Editing a minibinder against a bacterial phosphopantetheinyl transferase

The target was a 4'-phosphopantetheinyl transferase superfamily protein from Oxalicibacterium solurbis: MNWLGPEELARHATFMRPRRQRQFLIGRILLRFAAGRLLGVDPASIMLTERKNDAPFLRNVPSSLGYSVSHSGPWVACAVSRKVALGLDVEMRDASRDVMALAEAVFDTDECALLNAKEGMLQITAFYERWSMREAAFKLAARGYQDGRHFSFFPHPKISMVLCSAQPLDETFFHDCTEEEGDGPFSVQ

The starting design was a 63-residue minibinder: MRALFEALGAVGVLLAELDGDGEPKIKLIVIDPEGRVIVLDTSDLSPEERREVEEFVEELRRR

A model of the two together, with the target as the first chain:
Amino acid sequence: MNWLGPEELARHATFMRPRRQRQFLIGRILLRFAAGRLLGVDPASIMLTERKNDAPFLRNVPSSLGYSVSHSGPWVACAVSRKVALGLDVEMRDASRDVMALAEAVFDTDECALLNAKEGMLQITAFYERWSMREAAFKLAARGYQDGRHFSFFPHPKISMVLCSAQPLDETFFHDCTEEEGDGPFSVQ
Amino acid sequence: MRALFEALGAVGVLLAELDGDGEPKIKLIVIDPEGRVIVLDTSDLSPEERREVEEFVEELRRR
Repeated sequence: MNWLGPEELARHATFMRPRRQRQFLIGRILLRFAAGRLLGVDPASIMLTERKNDAPFLRNVPSSLGYSVSHSGPWVACAVSRKVALGLDVEMRDASRDVMALAEAVFDTDECALLNAKEGMLQITAFYERWSMREAAFKLAARGYQDGRHFSFFPHPKISMVLCSAQPLDETFFHDCTEEEGDGPFSVQ
Repeated sequence: MRALFEALGAVGVLLAELDGDGEPKIKLIVIDPEGRVIVLDTSDLSPEERREVEEFVEELRRR
């Protein structure tokens, strides 16, 4: 069974490195699997449009479907939700990297001062968490949502992961809505 | 799989670790409405859910 469409295959062919090609394919397969299972449709039936230097978008899914794909080193992740727009970033932490030099290039003075006050793995972890917060928020903003809520978690000792959601996850997403898609709890959150 | 995402949380995350040309290792991460993070590996899944994951892994192997 071949889930991938012609645009995904064409974009795959543009990558020069085999490892990047495999990350890309797995990211698209994860996205189709997660969305298909959540929606109860065949992953191959999902109409996916590739955009140069931008996230893919799914054309034939409910507009309420949140999704985001991220990769770092050997790690590929996909987040999905029926109700909330999402940005996701995963980072494999590299303790050999000069994280303060990177932070000085992209973070403001206050952020750099906070990082500089930490040492060792605490500094490394804080850098990657901050970096992932920016990346996840950027992805959510690219979908038209500002001021998302961040959730940091560590599903493996070597990686940091941050999810940014358009609505607070600690609200009850499983409420019975008494109104349609207007000003009900889902649309406020 | 759909019922699992809906029954357990507001957001589902699939995390794959690539192992060269070998089969990826997959974790399912569920974030519930209170923001609690639940990590499940494939051994926590029902036989039916595990079969779905294995079909997914077979598609990965074709690439």

Every structure and binding outcome described here was predicted by computation rather than measured.

In the starting model, the binder's first strand extended a target sheet, forming backbone hydrogen bonds with target Val76, Cys78 and Val80. Its helices met a target helix bearing Ile29, Phe33 and Arg37, while its other strands covered target Phe153. Each variant edited the baseline, meaning the best binder so far.

The first variant changed leucine 14 to isoleucine and arginine 63 to isoleucine. Leu14, in the first strand, touched target Leu30, Phe33 and Ala34; the terminal Arg63 touched target Asn2, Leu4 and Leu25. The edits left the design a stronger predicted binder, and both entered the baseline. Ile14 kept the same partners, while Ile63 lay against target Leu25, Ile26 and Ile29. That greasy patch plausibly suited a nonpolar side chain, though neither edit was tested alone.

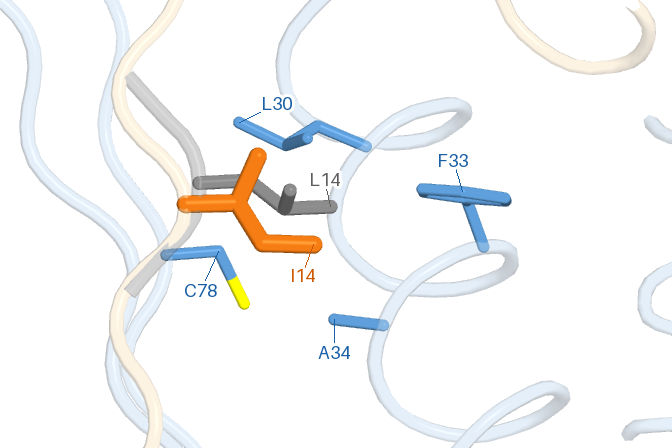
Leucine 14 to isoleucine beside target Leu30, Phe33 and Ala34, with the old side chain gray, the new orange and the target blue. These views use one predicted model apiece and draw its polar contacts as dashes; the text counts only contacts that most of the models share.

Next, isoleucine 29 to alanine and phenylalanine 56 to isoleucine were examined. Binder Ile29, in the second strand, touched target Phe153 and Pro155; Phe56, in the second helix, touched target Trp3, Ile29, Leu30 and Phe33. Predicted binding was greatly diminished. Ala29 made no lasting contact and Ile56 retained only target Phe33, suggesting that the smaller side chains left hydrophobic surface uncovered.

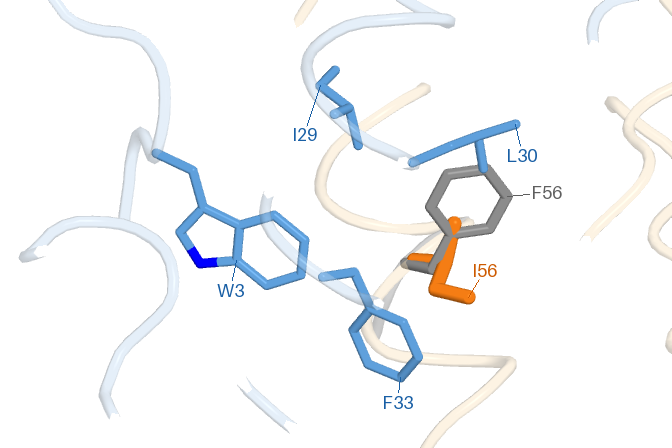
Phenylalanine 56 to isoleucine beside target Trp3, Ile29, Leu30 and Phe33.

Glutamate 17 to tyrosine and isoleucine 63 to methionine replaced residues resting on target Trp75 and the Leu25 patch, respectively. Bearing these edits, the binder was predicted to bind less strongly. Tyr17 added target Pro74 and Met63 added target Met1 and Arg22, but binder Leu15 lost target Met161 and binder Ile29 lost target Pro155. These mixed changes offered no clear explanation.

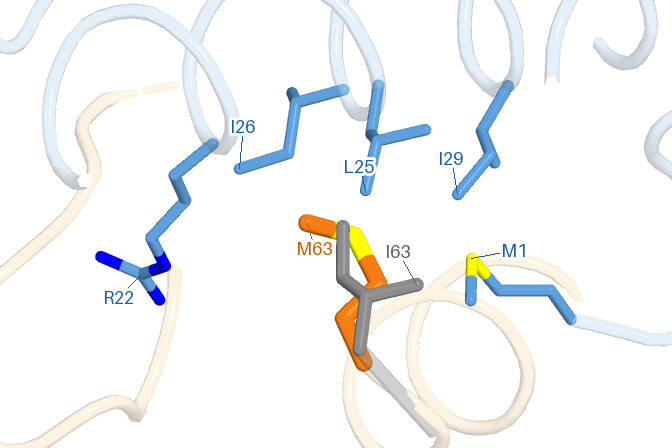
Isoleucine 63 to methionine beside target Met1, Arg22, Leu25, Ile26 and Ile29.

Valine 11 to aspartate came with isoleucine 14 to leucine. Val11, in the first strand, touched target Leu86 and Leu163, and Ile14 faced the target helix. The pair made a far weaker predicted binder that could not be placed reliably. Since the starting design had accommodated Leu14, a charge among the target's leucines was the likelier cause.

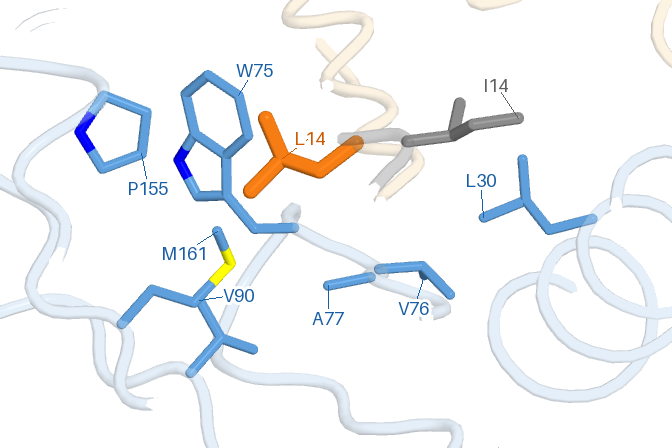
Isoleucine 14 to leucine, shown with target Leu30, Trp75, Val76 and Met161.

Alanine 16 to isoleucine and isoleucine 31 to arginine were then examined. Ala16 shared a backbone hydrogen bond with target Val76, and Ile31, in the second strand, touched target Phe153. Modelled binding fell sharply, and no dependable arrangement emerged. Arginine may have been unwelcome on an aromatic surface, or isoleucine's branch near the backbone may have fitted poorly.

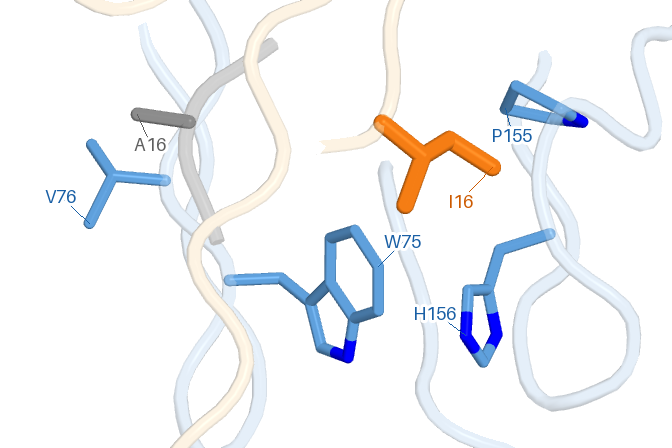
Alanine 16 to isoleucine, overlaid on the earlier pose, with target Trp75, Val76, Pro155 and His156.

Glycine 9 to aspartate altered a loop residue with no stable partner, while glutamate 17 to aspartate shortened the side chain on target Trp75. With both, the binder was expected to bind much less strongly. It shifted, neither aspartate held the target, and binder Leu15 lost target Ile159 and Met161. The loop may have needed glycine's flexibility, or position 17 a longer reach.

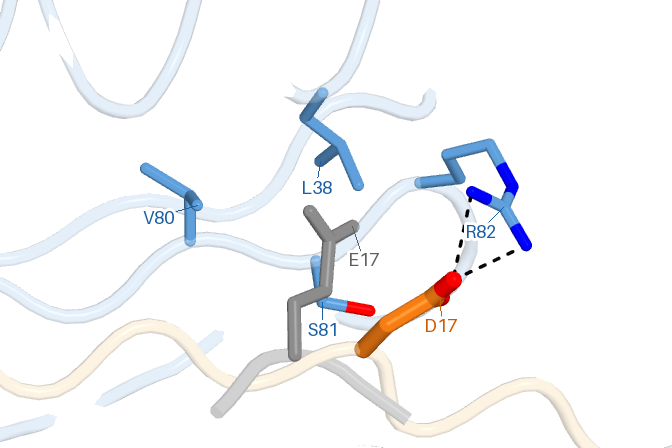
Glutamate 17 to aspartate, with the old binder overlaid on the new pose, and target Leu38, Val80, Ser81 and Arg82.

Phenylalanine 5 to methionine and glutamate 55 to arginine edited both helices. Phe5 touched target Leu38, and Glu55 grazed target Trp3 and Arg37. The edits left a far weaker predicted binder. Met5 still reached target Leu38, but Arg55 found no lasting partner. Repulsion from target Arg37 or loss of aromatic bulk could have been responsible.

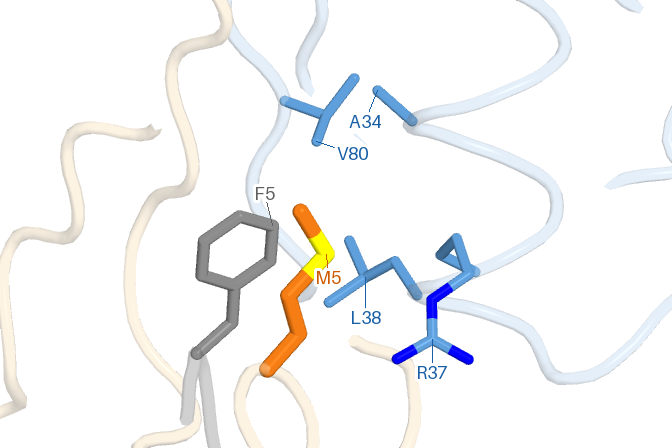
Phenylalanine 5 to methionine beside target Ala34, Arg37, Leu38 and Val80.

Isoleucine 14 to phenylalanine was examined with glycine 35 to phenylalanine. Ile14 sat against target Leu30, Phe33 and Ala34, while Gly35, in the third strand, brushed target Phe151. Computed binding was greatly diminished, and the binder's placement became uncertain. Either ring may have exceeded the available room.

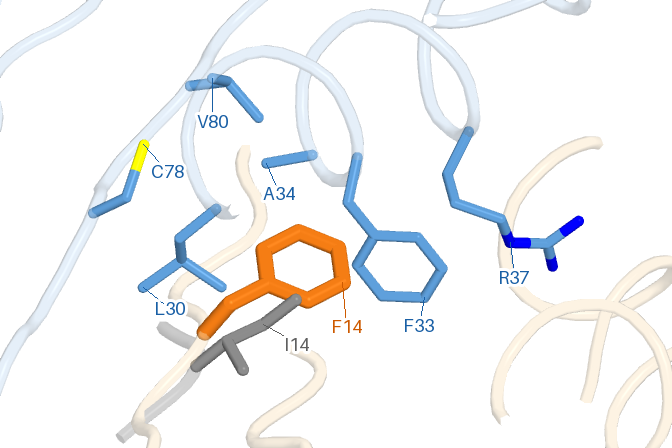
Isoleucine 14 to phenylalanine beside target Leu30, Phe33, Ala34 and Cys78.

Alanine 10 to aspartate and glutamate 34 to lysine changed two loops. Ala10 lightly touched target Val80 and Ser81; Glu34 had no regular partner. Carrying these edits, the binder was predicted to bind far less strongly. It moved, leaving Asp10 near target Arg19 and Pro74 and Lys34 unengaged, and binder Glu6 lost its salt bridge to target Arg82. A charge just before the pairing strand perhaps disturbed its seating.

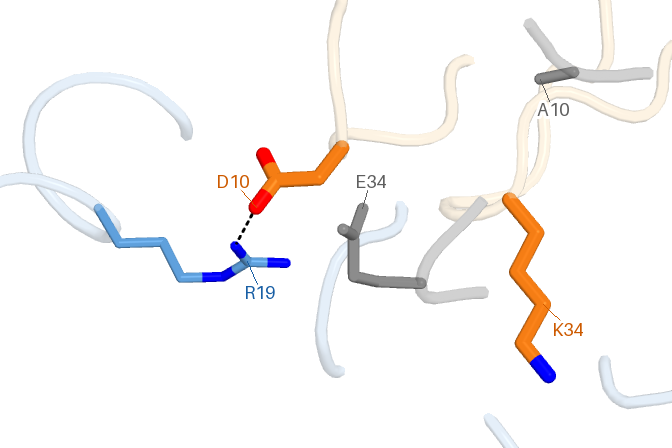
Alanine 10 to aspartate and glutamate 34 to lysine, with the old binder overlaid on the new pose, and target Arg19.

Glutamate 17 to methionine accompanied valine 37 to leucine. Glu17 touched target Trp75, and Val37, in the third strand, touched target Phe153. The result was a much weaker predicted binder in a shifted position. Met17 kept its partner, but Leu37 met target Phe186 instead, so leucine's shape may have suited the original spot poorly.

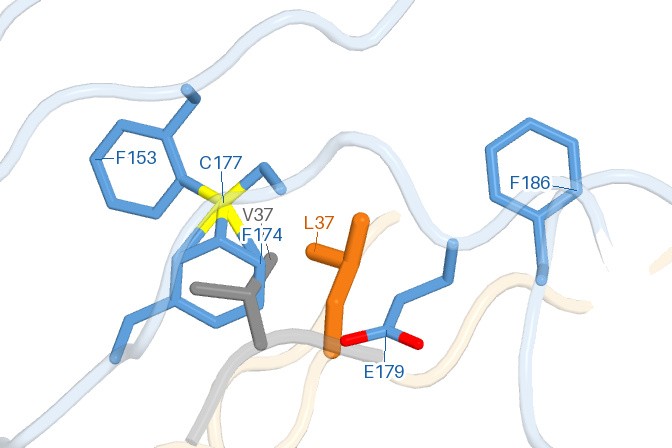
Valine 37 to leucine, shown with target Phe153, Phe174 and Phe186.

Lysine 27 to tyrosine and glutamate 59 to aspartate were examined together. Lys27, in the second strand, touched target Pro155; Glu59, in the second helix, touched target Asn2, Trp3 and Ile29. Predicted binding was essentially unaffected, and the baseline stood. Tyr27 lay on target Trp75 and Asp59 hydrogen-bonded to target Trp3, apparently a fair trade.

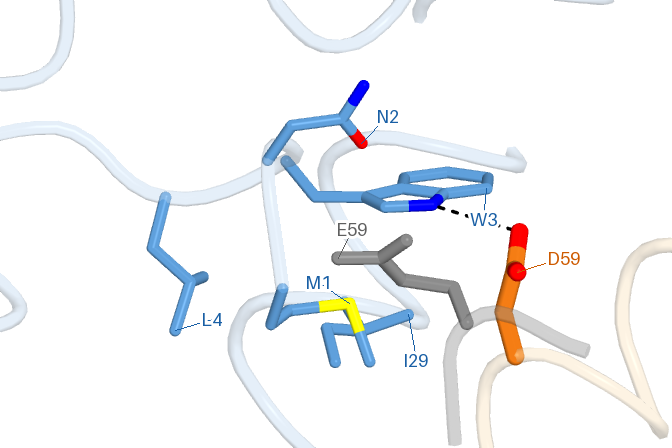
Glutamate 59 to aspartate beside target Asn2, Trp3 and Ile29.

Phenylalanine 5 to tyrosine and glutamate 17 to methionine replaced the residues on target Leu38 and Trp75. So edited, the binder was expected to bind far less strongly, with no trustworthy placement. Burying tyrosine's hydroxyl may have been costly. However, every variant replacing Glu17 had fared worse, always with a second edit, so the cause remained unresolved.

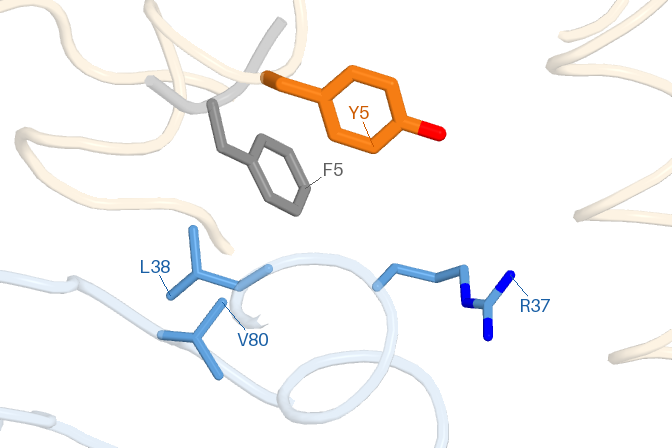
Phenylalanine 5 to tyrosine, overlaid on the earlier pose, with target Arg37, Leu38 and Val80.

Valine 11 to isoleucine and alanine 16 to leucine enlarged two first-strand residues. Val11 touched target Leu86 and Leu163, and Ala16 bonded to target Val76 through its backbone. The edits made a stronger predicted binder and were carried forward. Ile11 added target Val84, while Leu16 rested on target Leu30 and Val76 and kept the backbone bond. Both probably filled spare hydrophobic space, which argued against size alone as the trouble with Ile16.

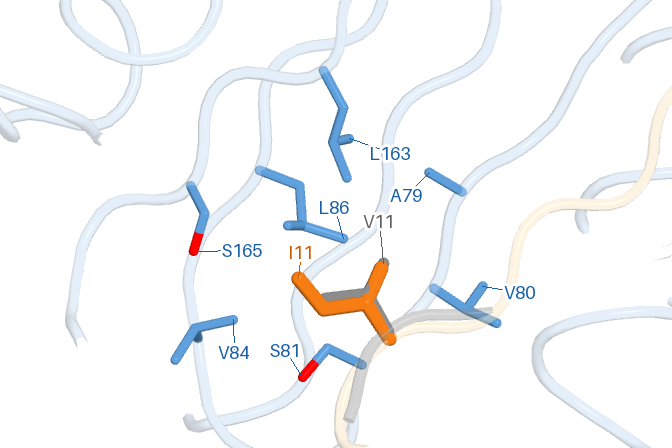
Valine 11 to isoleucine beside target Val84, Leu86 and Leu163.

Arginine 2 to glutamate and leucine 28 to phenylalanine were examined on that baseline. Arg2, in the first helix, sat near the similarly charged target Arg82; Leu28, in the second strand, had no consistent target contact. Predicted binding was enhanced, and both edits were kept. Glu2 skimmed target Arg37, Leu38 and Gly40, and the salt bridge to target Arg37 passed from binder Glu55 to Glu52. Relief of repulsion was a plausible reason, although Phe28, still off the interface, might have helped the fold.

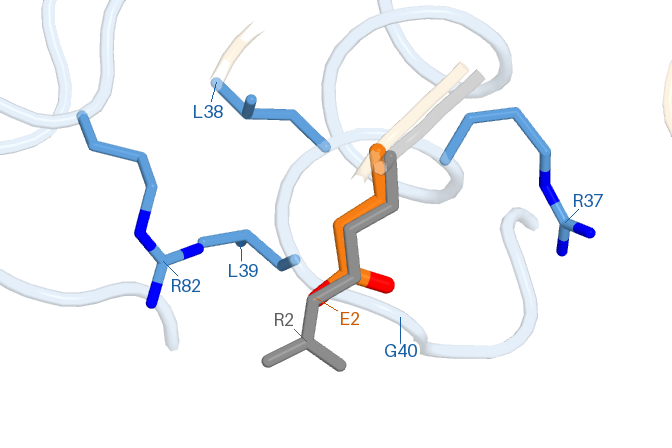
Arginine 2 to glutamate beside target Arg37, Leu38, Gly40 and Arg82.

Glutamate 2 to aspartate came with isoleucine 31 to histidine. Glu2 made glancing contact around target Arg37, and Ile31 now touched target Phe151 and Phe153. Bearing this pair, the binder was predicted to bind much less strongly. It shifted, with Asp2 just reaching target Arg37 and His31 disengaged. As with arginine earlier, a polar residue at position 31 seemed ill suited to those rings.

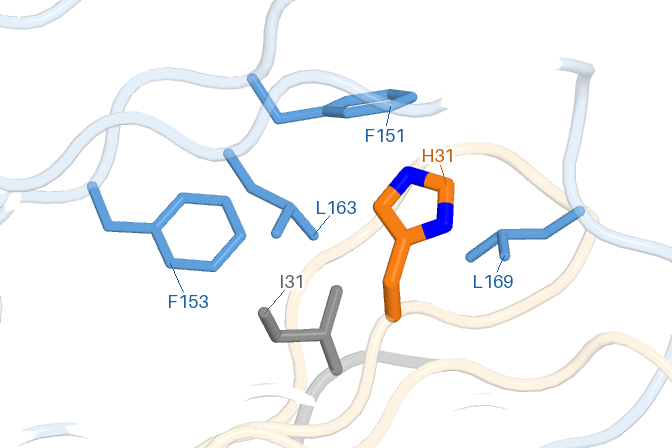
Isoleucine 31 to histidine, shown with target Phe151, Phe153, Leu163 and Leu169.

Valine 30 to isoleucine was paired with valine 37 to isoleucine. Val30, in the second strand, lacked a target partner, and Val37 touched target Phe153. The edits left a roughly equal predicted binder and were not adopted. Contacts were unchanged, suggesting that position 37 tolerated extra bulk when valine's branching was preserved.

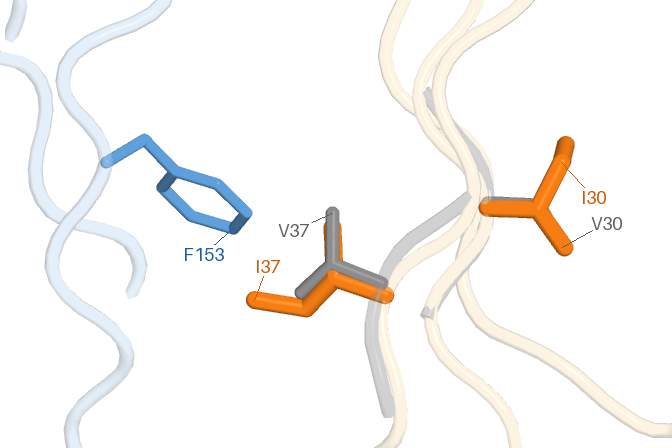
Valine 37 to isoleucine and valine 30 to isoleucine, shown with target Phe153.

The best design carried Glu2, Ile11, Ile14, Leu16, Phe28 and Ile63, and was predicted to bind far better than the start, with a confidently modelled interface: MEALFEALGAIGVILLELDGDGEPKIKFIVIDPEGRVIVLDTSDLSPEERREVEEFVEELRRI

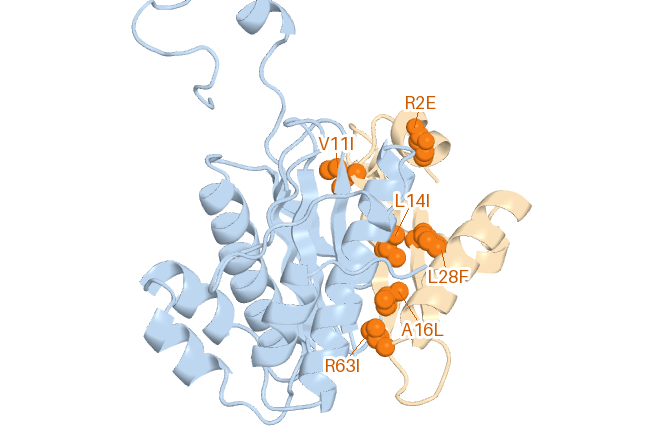
The final complex, with the target pale blue, the binder pale orange and side chains differing from the start as orange spheres.

The predictions favored a binder strand paired with the target's sheet edge and lined with aliphatic side chains: Ile11 toward target Leu86, and Ile14 and Leu16 toward target Leu30. They favored aromatic Phe56 and nonpolar Ile63 against the target helix, and branched hydrophobic residues at binder positions 29, 31 and 37 over target Phe153. Near target Arg37 and Arg82, glutamate appeared preferable to arginine. Because edits came in pairs, these preferences remained inferences. On the same footing, the predictions favored keeping binder Phe5, Gly9 and Glu17, and avoiding charge at positions 10 and 11, polar residues at 31, rings at 14 or 35, and smaller side chains at 29 or 56.